Designing a minibinder against SoxY

The surface this binder covers on SoxY, a thiosulfate oxidation carrier protein from a gammaproteobacterium, consists of exposed β-strands, the loop between them, and an arginine-rich N-terminal region. The binder has 77 residues and is mostly β-sheet. All structures and binding outcomes here are computed, not measured.

Target: MNETRRRWLQGALALAAGLTPQLRGAPVSRRSNAAFAARDLDAALRELFGVARSELVPNDKIRLNVPAVAENGAIVPLTVTADLDRVEQIAILAADNPNPLTSIYAISIGTLPYVSTRIKMRATAEVLAVAKSGSRVYYTARRVKVSVGGCS

Starting binder: MTVGVKAKDGDEYSFELEPIDDDDNEFEVTVTKDGSEVTPEESAQIEEDDDGILVVELEFEDGTKVEFEFDFDDDDD

Predicted complex (target, then binder):
Amino acid sequence: MNETRRRWLQGALALAAGLTPQLRGAPVSRRSNAAFAARDLDAALRELFGVARSELVPNDKIRLNVPAVAENGAIVPLTVTADLDRVEQIAILAADNPNPLTSIYAISIGTLPYVSTRIKMRATAEVLAVAKSGSRVYYTARRVKVSVGGCS
Amino acid sequence: MTVGVKAKDGDEYSFELEPIDDDDNEFEVTVTKDGSEVTPEESAQIEEDDDGILVVELEFEDGTKVEFEFDFDDDDD
């Protein structure tokens, strides 16, 4: 067993004990919490970036690679590359989820604006990759078909 | 759950989070760099808040800092 796995297990126990705020000293209450709790796309975007869905700027330098058909909506793989200057954040949203915001990625010094992950989709919907670059919020979207009847 | 990010030097960091069978609030985390398992360098933090949002903040020896938040739903469905 690797030392990384042992440390993570100890960290998980610390989370259950509520020691996290004392360990970091940083508050976990951010505007992102309200964005994750939002129940529609416009609300999530307003909480995240202060913009409506109609204010997002389409941009083909954001590459969202996701299957056109997902056999299992519980595990939909995707990659996002935002070939833009000074990308600060990438957010991934699934428009028809009860909470559309799935994840937020900070692009720090030392990382590229690239994400590979898996998301849950409740039903057939658009998946949006949103990249904040300076004062502009860019996006691309792909419609992903989730198999009918959850493919039981 | 899997998250992959790329460092500016071309290395890929991959994060695999696996629920531990007897407690949905606990995860085994494996971090790899170019396919080799690595350990975050210092006071790395992986935590889940009261709303079920997974917060990851890790720093590595090469100065790469990985930060993301994920709406983690660990339902068995």

At the start, the binder's first strand makes backbone hydrogen bonds from T2, G4, K6 and K8 to target T117, S116, L112 and G110. Its sixth strand pairs with target A106, I104 and T102. Binder F27 and I46 lie against target W8, and binder I53 against target F36. Each design is compared with the reference, the best so far. Edits always name binder residues.

1. With K8N/E48R/F70D, the binder is predicted to be about as tight as the starting design, which remains the reference. In the loop after the first strand, N8 keeps the backbone bond to target G110 but gives up lysine's packing on T111 and L112. D70, on the sixth strand, touches target S103 as phenylalanine did, and position 48 makes no steady contact either way. Neither K8 nor F70 seems essential here.

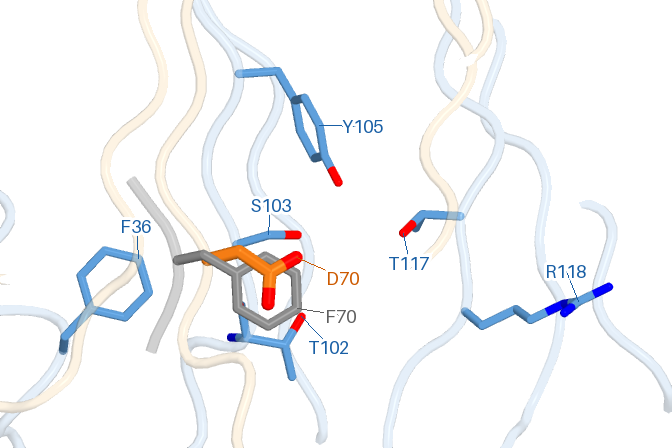
F70D near target T102, S103 and Y105, with the old side chain gray, the new one orange and target residues blue. In every panel, a dashed line is a polar contact in that particular model; the text follows the consensus of the predictions, so the two can differ.

2. If the binder takes E37K/I46M/I53Y, the complex is expected to form far less readily. Previously I46, on the fourth strand, rested on target W8, and I53, on the fifth, on target F36, while loop residue E37 had no steady partner. The variant cannot be placed with confidence, so there are no new contacts to read. Disturbed packing on the aromatic rings is a plausible cause.

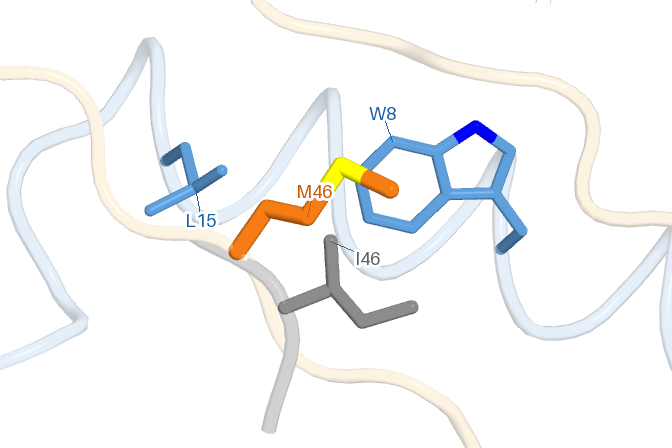
I46M near target W8 and L15, with the variant laid onto the earlier pose.

3. Bearing G4I/V29L/D77Q, the binder is modelled to bind more strongly, and it becomes the reference. I4 keeps glycine's backbone bond to target S116 and adds side-chain packing on it. A β-branched residue also suits a strand better than flexible glycine. Positions 29 and 77 have no lasting target contact before or after. I4 is the natural explanation, but the pose shifts and the edits are not separated.

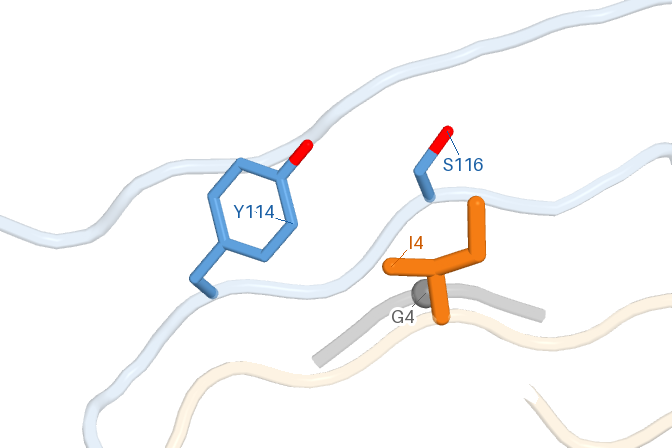
G4I beside target Y114 and S116.

4. Predicted binding after D50E/F68W is reduced. Loop residue D50 has a salt bridge to target R6 in the reference, and E50 loses it despite carrying the same charge, perhaps because the longer side chain misplaces the carboxylate. W68 lies on target Y105 just as F68 does, so the larger ring finds no new partner.

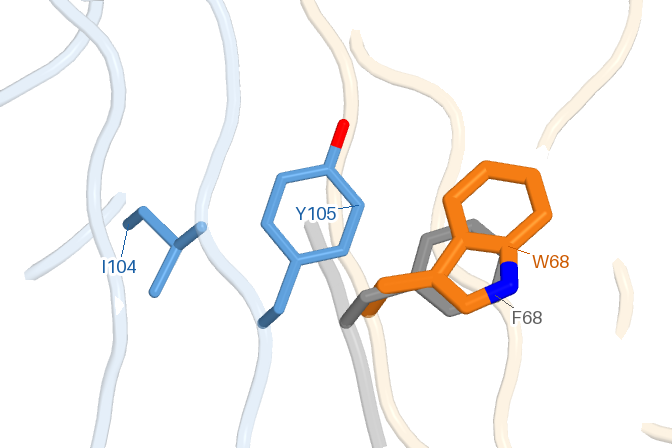
F68W beside target I104 and Y105.

5. S43Y/D76Y outperforms the reference in predicted binding and replaces it. Neither tyrosine holds a steady target contact; before, loop residue S43 had none and helical D76 only grazed target S152. The pose shifts, however, bringing binder F60 and V66 onto target T111, while binder D71 loses its backbone bond and packing with T102. Any benefit seems indirect, and the contacts do not show how the tyrosines produce it.

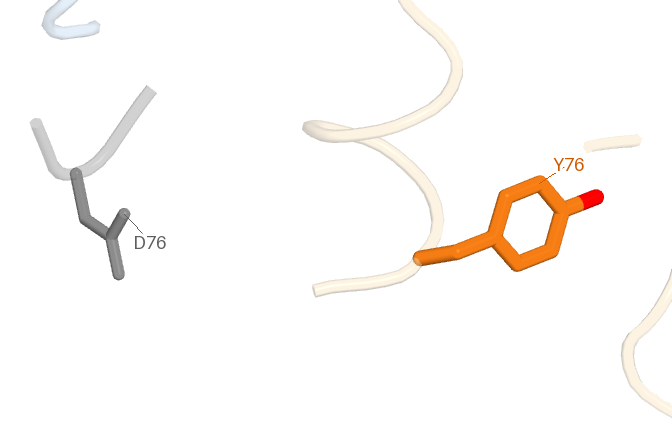
D76Y, with the old binder laid onto the new pose and no target residue close enough to draw.

6. Against this reference, K6Q/Q45H/E47R likely loses on binding, by a large computed margin. Q6 retains the backbone bond to target L112 but not the packing on L112 and Y114, which lysine's long aliphatic stem probably supplies. On the fourth strand, position 45 stays free and position 47 trades a glancing contact with target R24 for one with S29. Binder E69 also loses its salt bridge to target R30.

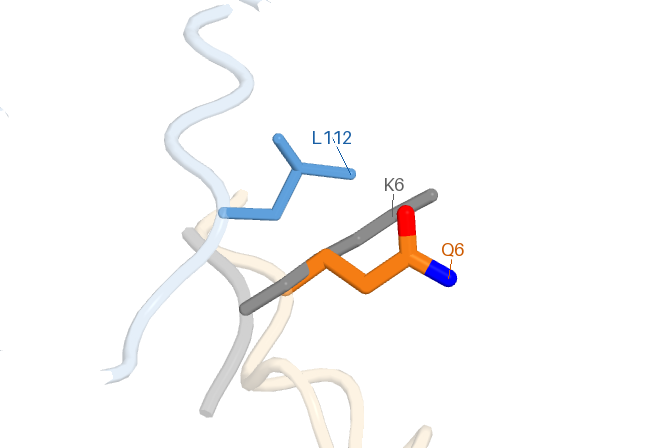
K6Q beside target L112, with the old binder laid onto the new pose.

7. K6P/N25I/I46W gives a binder predicted to be much looser. P6 preserves the backbone bond and the packing on target L112 and Y114, although proline generally fits strands poorly. W46 loses isoleucine's hold on target W8, and loop position 25 its faint touch on L9. Binder T2, F60 and T64 also let go of target T117, T111 and G110, which new contacts from binder V5 and D71 apparently cannot offset.

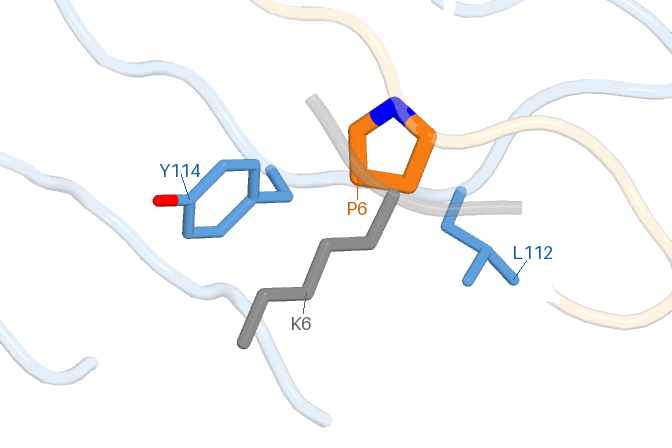
K6P beside target L112 and Y114.

8. With M1L/N25E/V66Y, the complex is expected to form far less readily. On the sixth strand, V66 touches only target T111, whereas Y66 also reaches Y105, A106 and I107. Meanwhile L1 keeps only the faint T117 contact, dropping methionine's light brush with Y105 and R118, E25 leaves target L9, and binder E69 parts from target R30. Touching more residues need not mean fitting better; the tyrosine may crowd the paired strands.

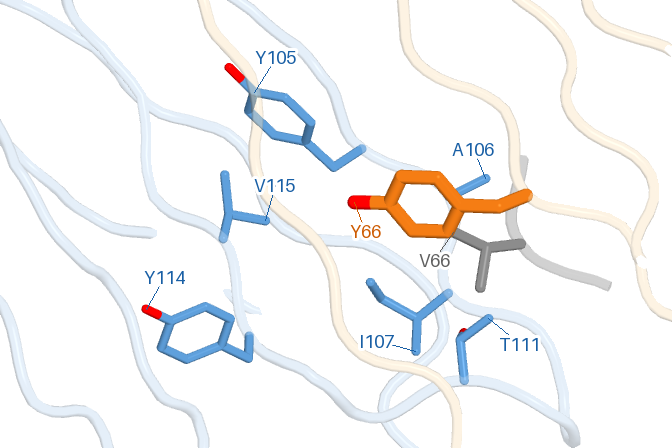
V66Y among target Y105, A106, I107 and T111.

9. Carrying E26K/D51Y, the binder is modelled to bind less strongly. Loop residue E26 sits against target R6, whereas K26 merely skims W8, and a positive charge is probably unwelcome among these arginines. Y51 loses aspartate's marginal contact with target N33. As the pose moves, binder D49 loses its hydrogen bond to N33, and binder I4 and F60 their packing on target S116 and T111.

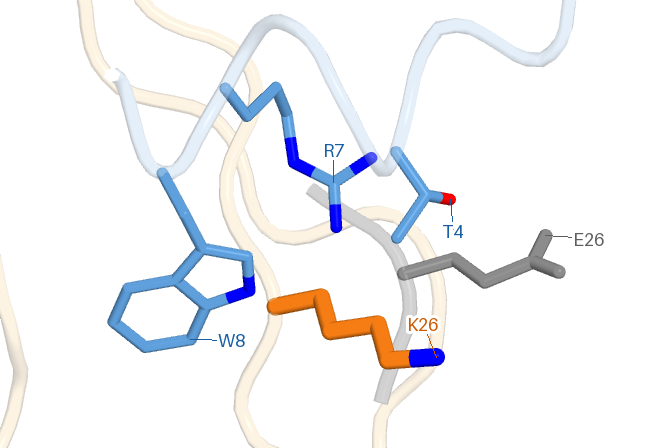
E26K near target T4, R7 and W8, with the old binder laid onto the new pose.

10. Predicted binding after E67I/D71S is essentially unchanged, so the reference stands. I67 keeps the bond to target A106, which runs through the backbone and needs no particular side chain. S71, like D71, only brushes target F36 and T102. Binder E69 loses its bridge to target R30, while binder I20, N25 and F27 gain contacts with target L9, R7 and R6, possibly in compensation.

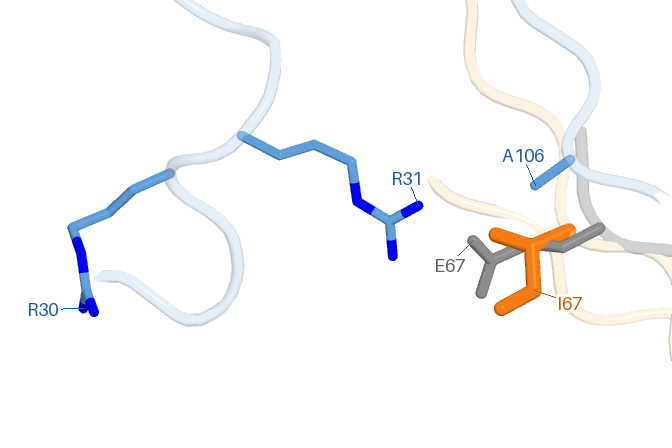
E67I near target R30, R31 and A106.

11. D24W/N25Y/K65T falls far below the reference in predicted binding. T65 keeps the sixth strand's backbone bond to target S108 and even adds a hydrogen bond there. Yet binder F60, T64 and V66 all come away from target G110 and T111, which may outweigh that gain. In the loop, W24 finds no steady partner, like the aspartate before it, and Y25 loses the light touch on target L9.

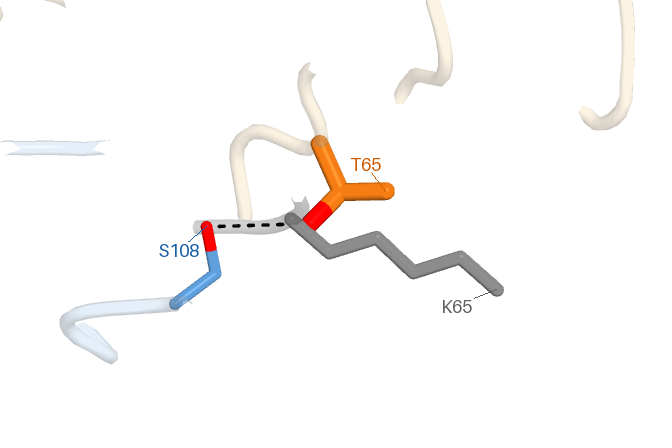
K65T beside target S108.

12. Against the reference, I46L/D51Y is a likely loser, with a large computed drop. L46 only grazes target W8, where isoleucine packs properly. Y51 now rests on target N33, but binder D49 loses its hydrogen bond to that residue, and binder F60 and T64 leave target T111 and G110. D51Y is shared with design 9, so the steeper fall hints that I46L costs more than E26K.

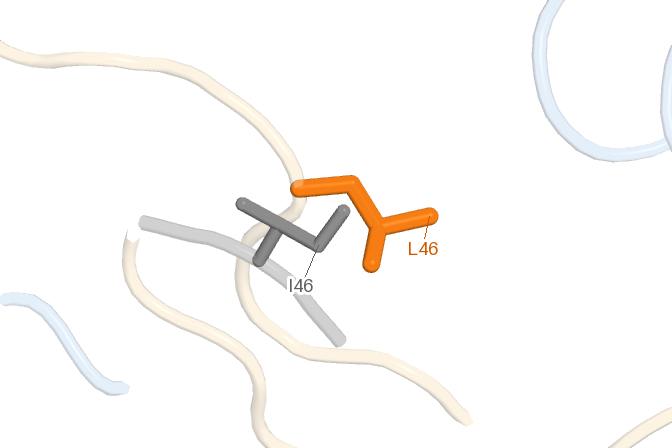
I46L, with the old binder laid onto the new pose and no target residue close enough to draw.

13. I46L/I53V yields a binder predicted to be looser. The smaller V53 still reaches target F36, but L46 has no stable contact with W8. Binder F60, T64 and V66 again lift off the target's G110–T111 loop. Leucine and isoleucine are isomers, so if position 46 is responsible, shape matters there beyond simple hydrophobicity.

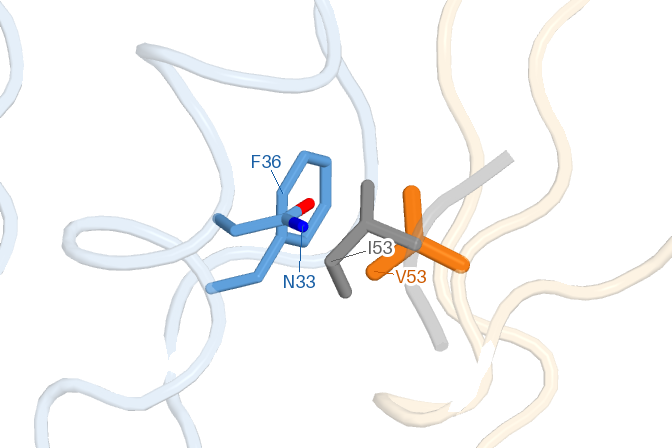
I53V beside target N33 and F36, with the old binder laid onto the new pose.

14. If the binder takes I4Y/Q45E/I53Y, the complex is expected to form much less readily. Y4 preserves both the bond and the packing at target S116, Y53 adds N33 to its F36 contact, and the previously free position 45 now skims L23. The damage appears elsewhere: binder F60 and V66 leave target T111, and binder E69 loses its bridge to R30. The bulkier rings may displace the binder, consistent with I53Y's presence in design 2.

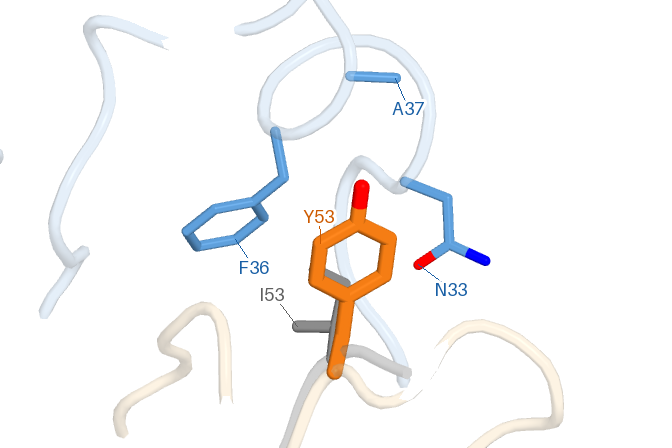
I53Y near target N33, F36 and A37, with the old binder laid onto the new pose.

15. Bearing E26K/A44L, the binder is modelled to bind less strongly. Position 26 again gives up target R6, this time for a slight touch on L9. L44, on the fourth strand, just reaches target Q22, where alanine had no partner. The packing on target G110 and T111 is lost too. Together with design 9, this suggests that the charge reversal is unfavorable, though it never appears alone.

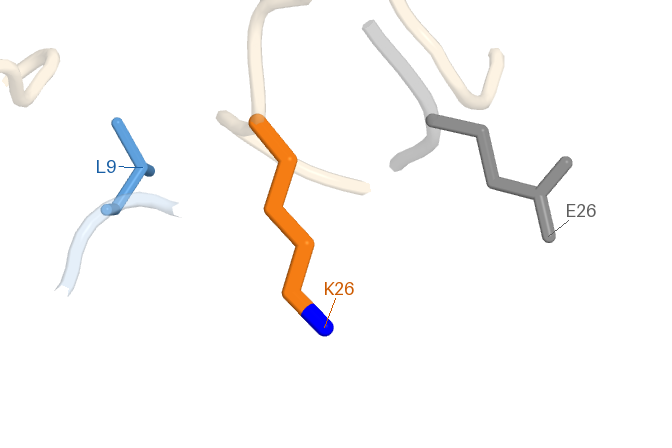
E26K near target L9, with the old binder laid onto the new pose.

16. Predicted binding after T2I/I4T/V55S is about the same, and the reference is kept. The first strand retains its backbone bonds to target T117 and S116, with I2 gaining packing on R118 and T4 losing it on S116. On the fifth strand, S55 drops valine's contact with target R30, and the bridge from binder E69 goes too. The N-terminal contacts seen in design 10 reappear, so gains and losses may cancel.

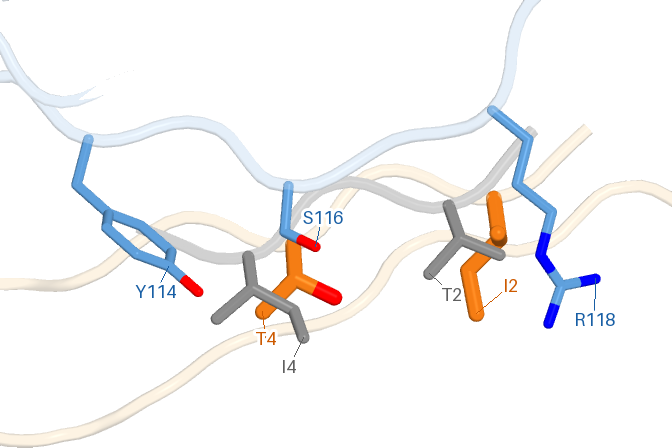
T2I and I4T beside target Y114, S116 and R118.

17. E28D/E67I roughly matches the reference in predicted binding and is not carried forward. On the third strand, the shorter D28 loses glutamate's packing and salt bridge with target R5. I67 again keeps the backbone bond to target A106. Binder E69 separates from target R30, while binder E47 settles on L23. These exposed salt bridges seem dispensable, perhaps because water competes for the charges.

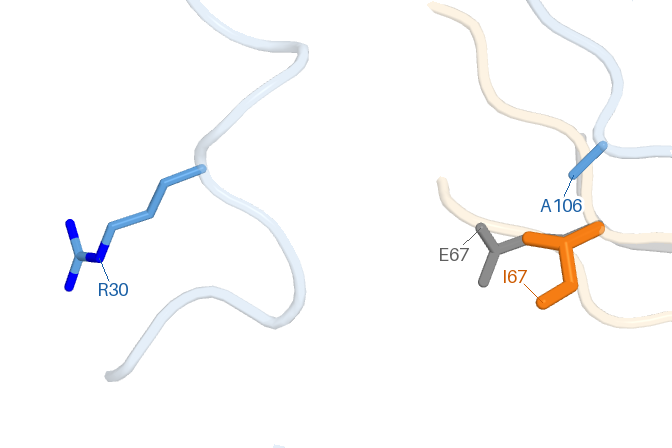
E67I near target R30 and A106.

18. Against the reference, I20Q/I46L likely loses, with far weaker computed binding. Loop position 20 has no steady target contact with either residue, and this time L46 does pack on target W8, so losing that contact cannot be the whole explanation for leucine's poor showing. Once more binder F60, T64 and V66 leave target G110 and T111, while binder D71 returns to T102. The edits may alter how the whole sheet sits.

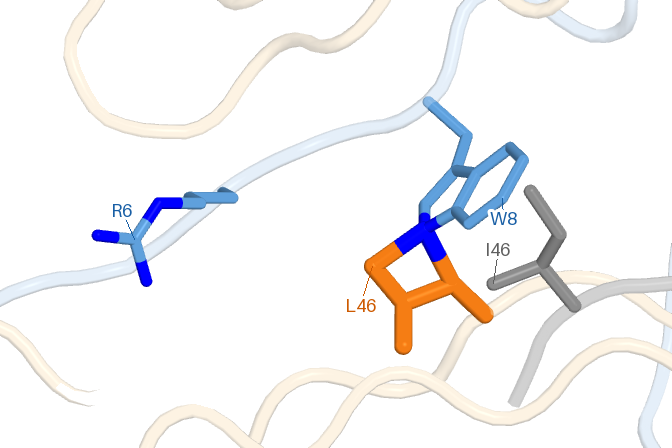
I46L near target R6 and W8, with the old binder laid onto the new pose.

The best overall is design 5, which carries G4I/V29L/S43Y/D76Y/D77Q. Its interface is modelled with confidence, and its predicted binding is far better than the start's.

Final binder: MTVIVKAKDGDEYSFELEPIDDDDNEFELTVTKDGSEVTPEEYAQIEEDDDGILVVELEFEDGTKVEFEFDFDDDYQ

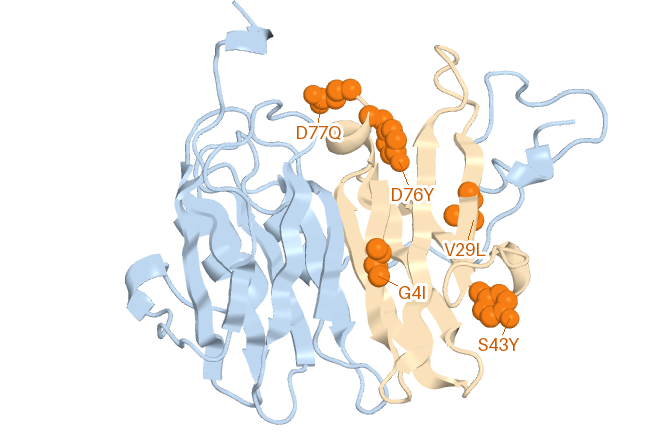
The final complex, with the target pale blue, the binder pale orange and side chains that differ from the start as orange spheres.

For this target, the predictions favor backbone pairing along both exposed strands: binder positions 2, 4, 6 and 8 with target T117, S116, L112 and G110, and positions 65, 67 and 69 with S108, A106 and I104. Side chains at 2, 8, 67, 70 and 71 appear tolerant. A β-branched isoleucine or threonine suits position 4, and lysine is the best-supported choice at 6.

They also favor keeping binder F60, T64 and V66 against target G110 and T111. Most weaker designs after design 5 lose some of this packing, often while binder D71 regains its bond to T102. Isoleucine is preferred at 46 and 53, against target W8 and F36, with phenylalanine at 68 on Y105 and glutamate at 26 beside R6. The salt bridges from binder E28 and E69 can be lost without a clear predicted cost.

The changes to avoid are tyrosine at 51, 53 or 66, lysine at 26, and replacements of K6, N25 or I46, even by leucine in the last case. Each was tried only alongside other edits, so these preferences remain inferences.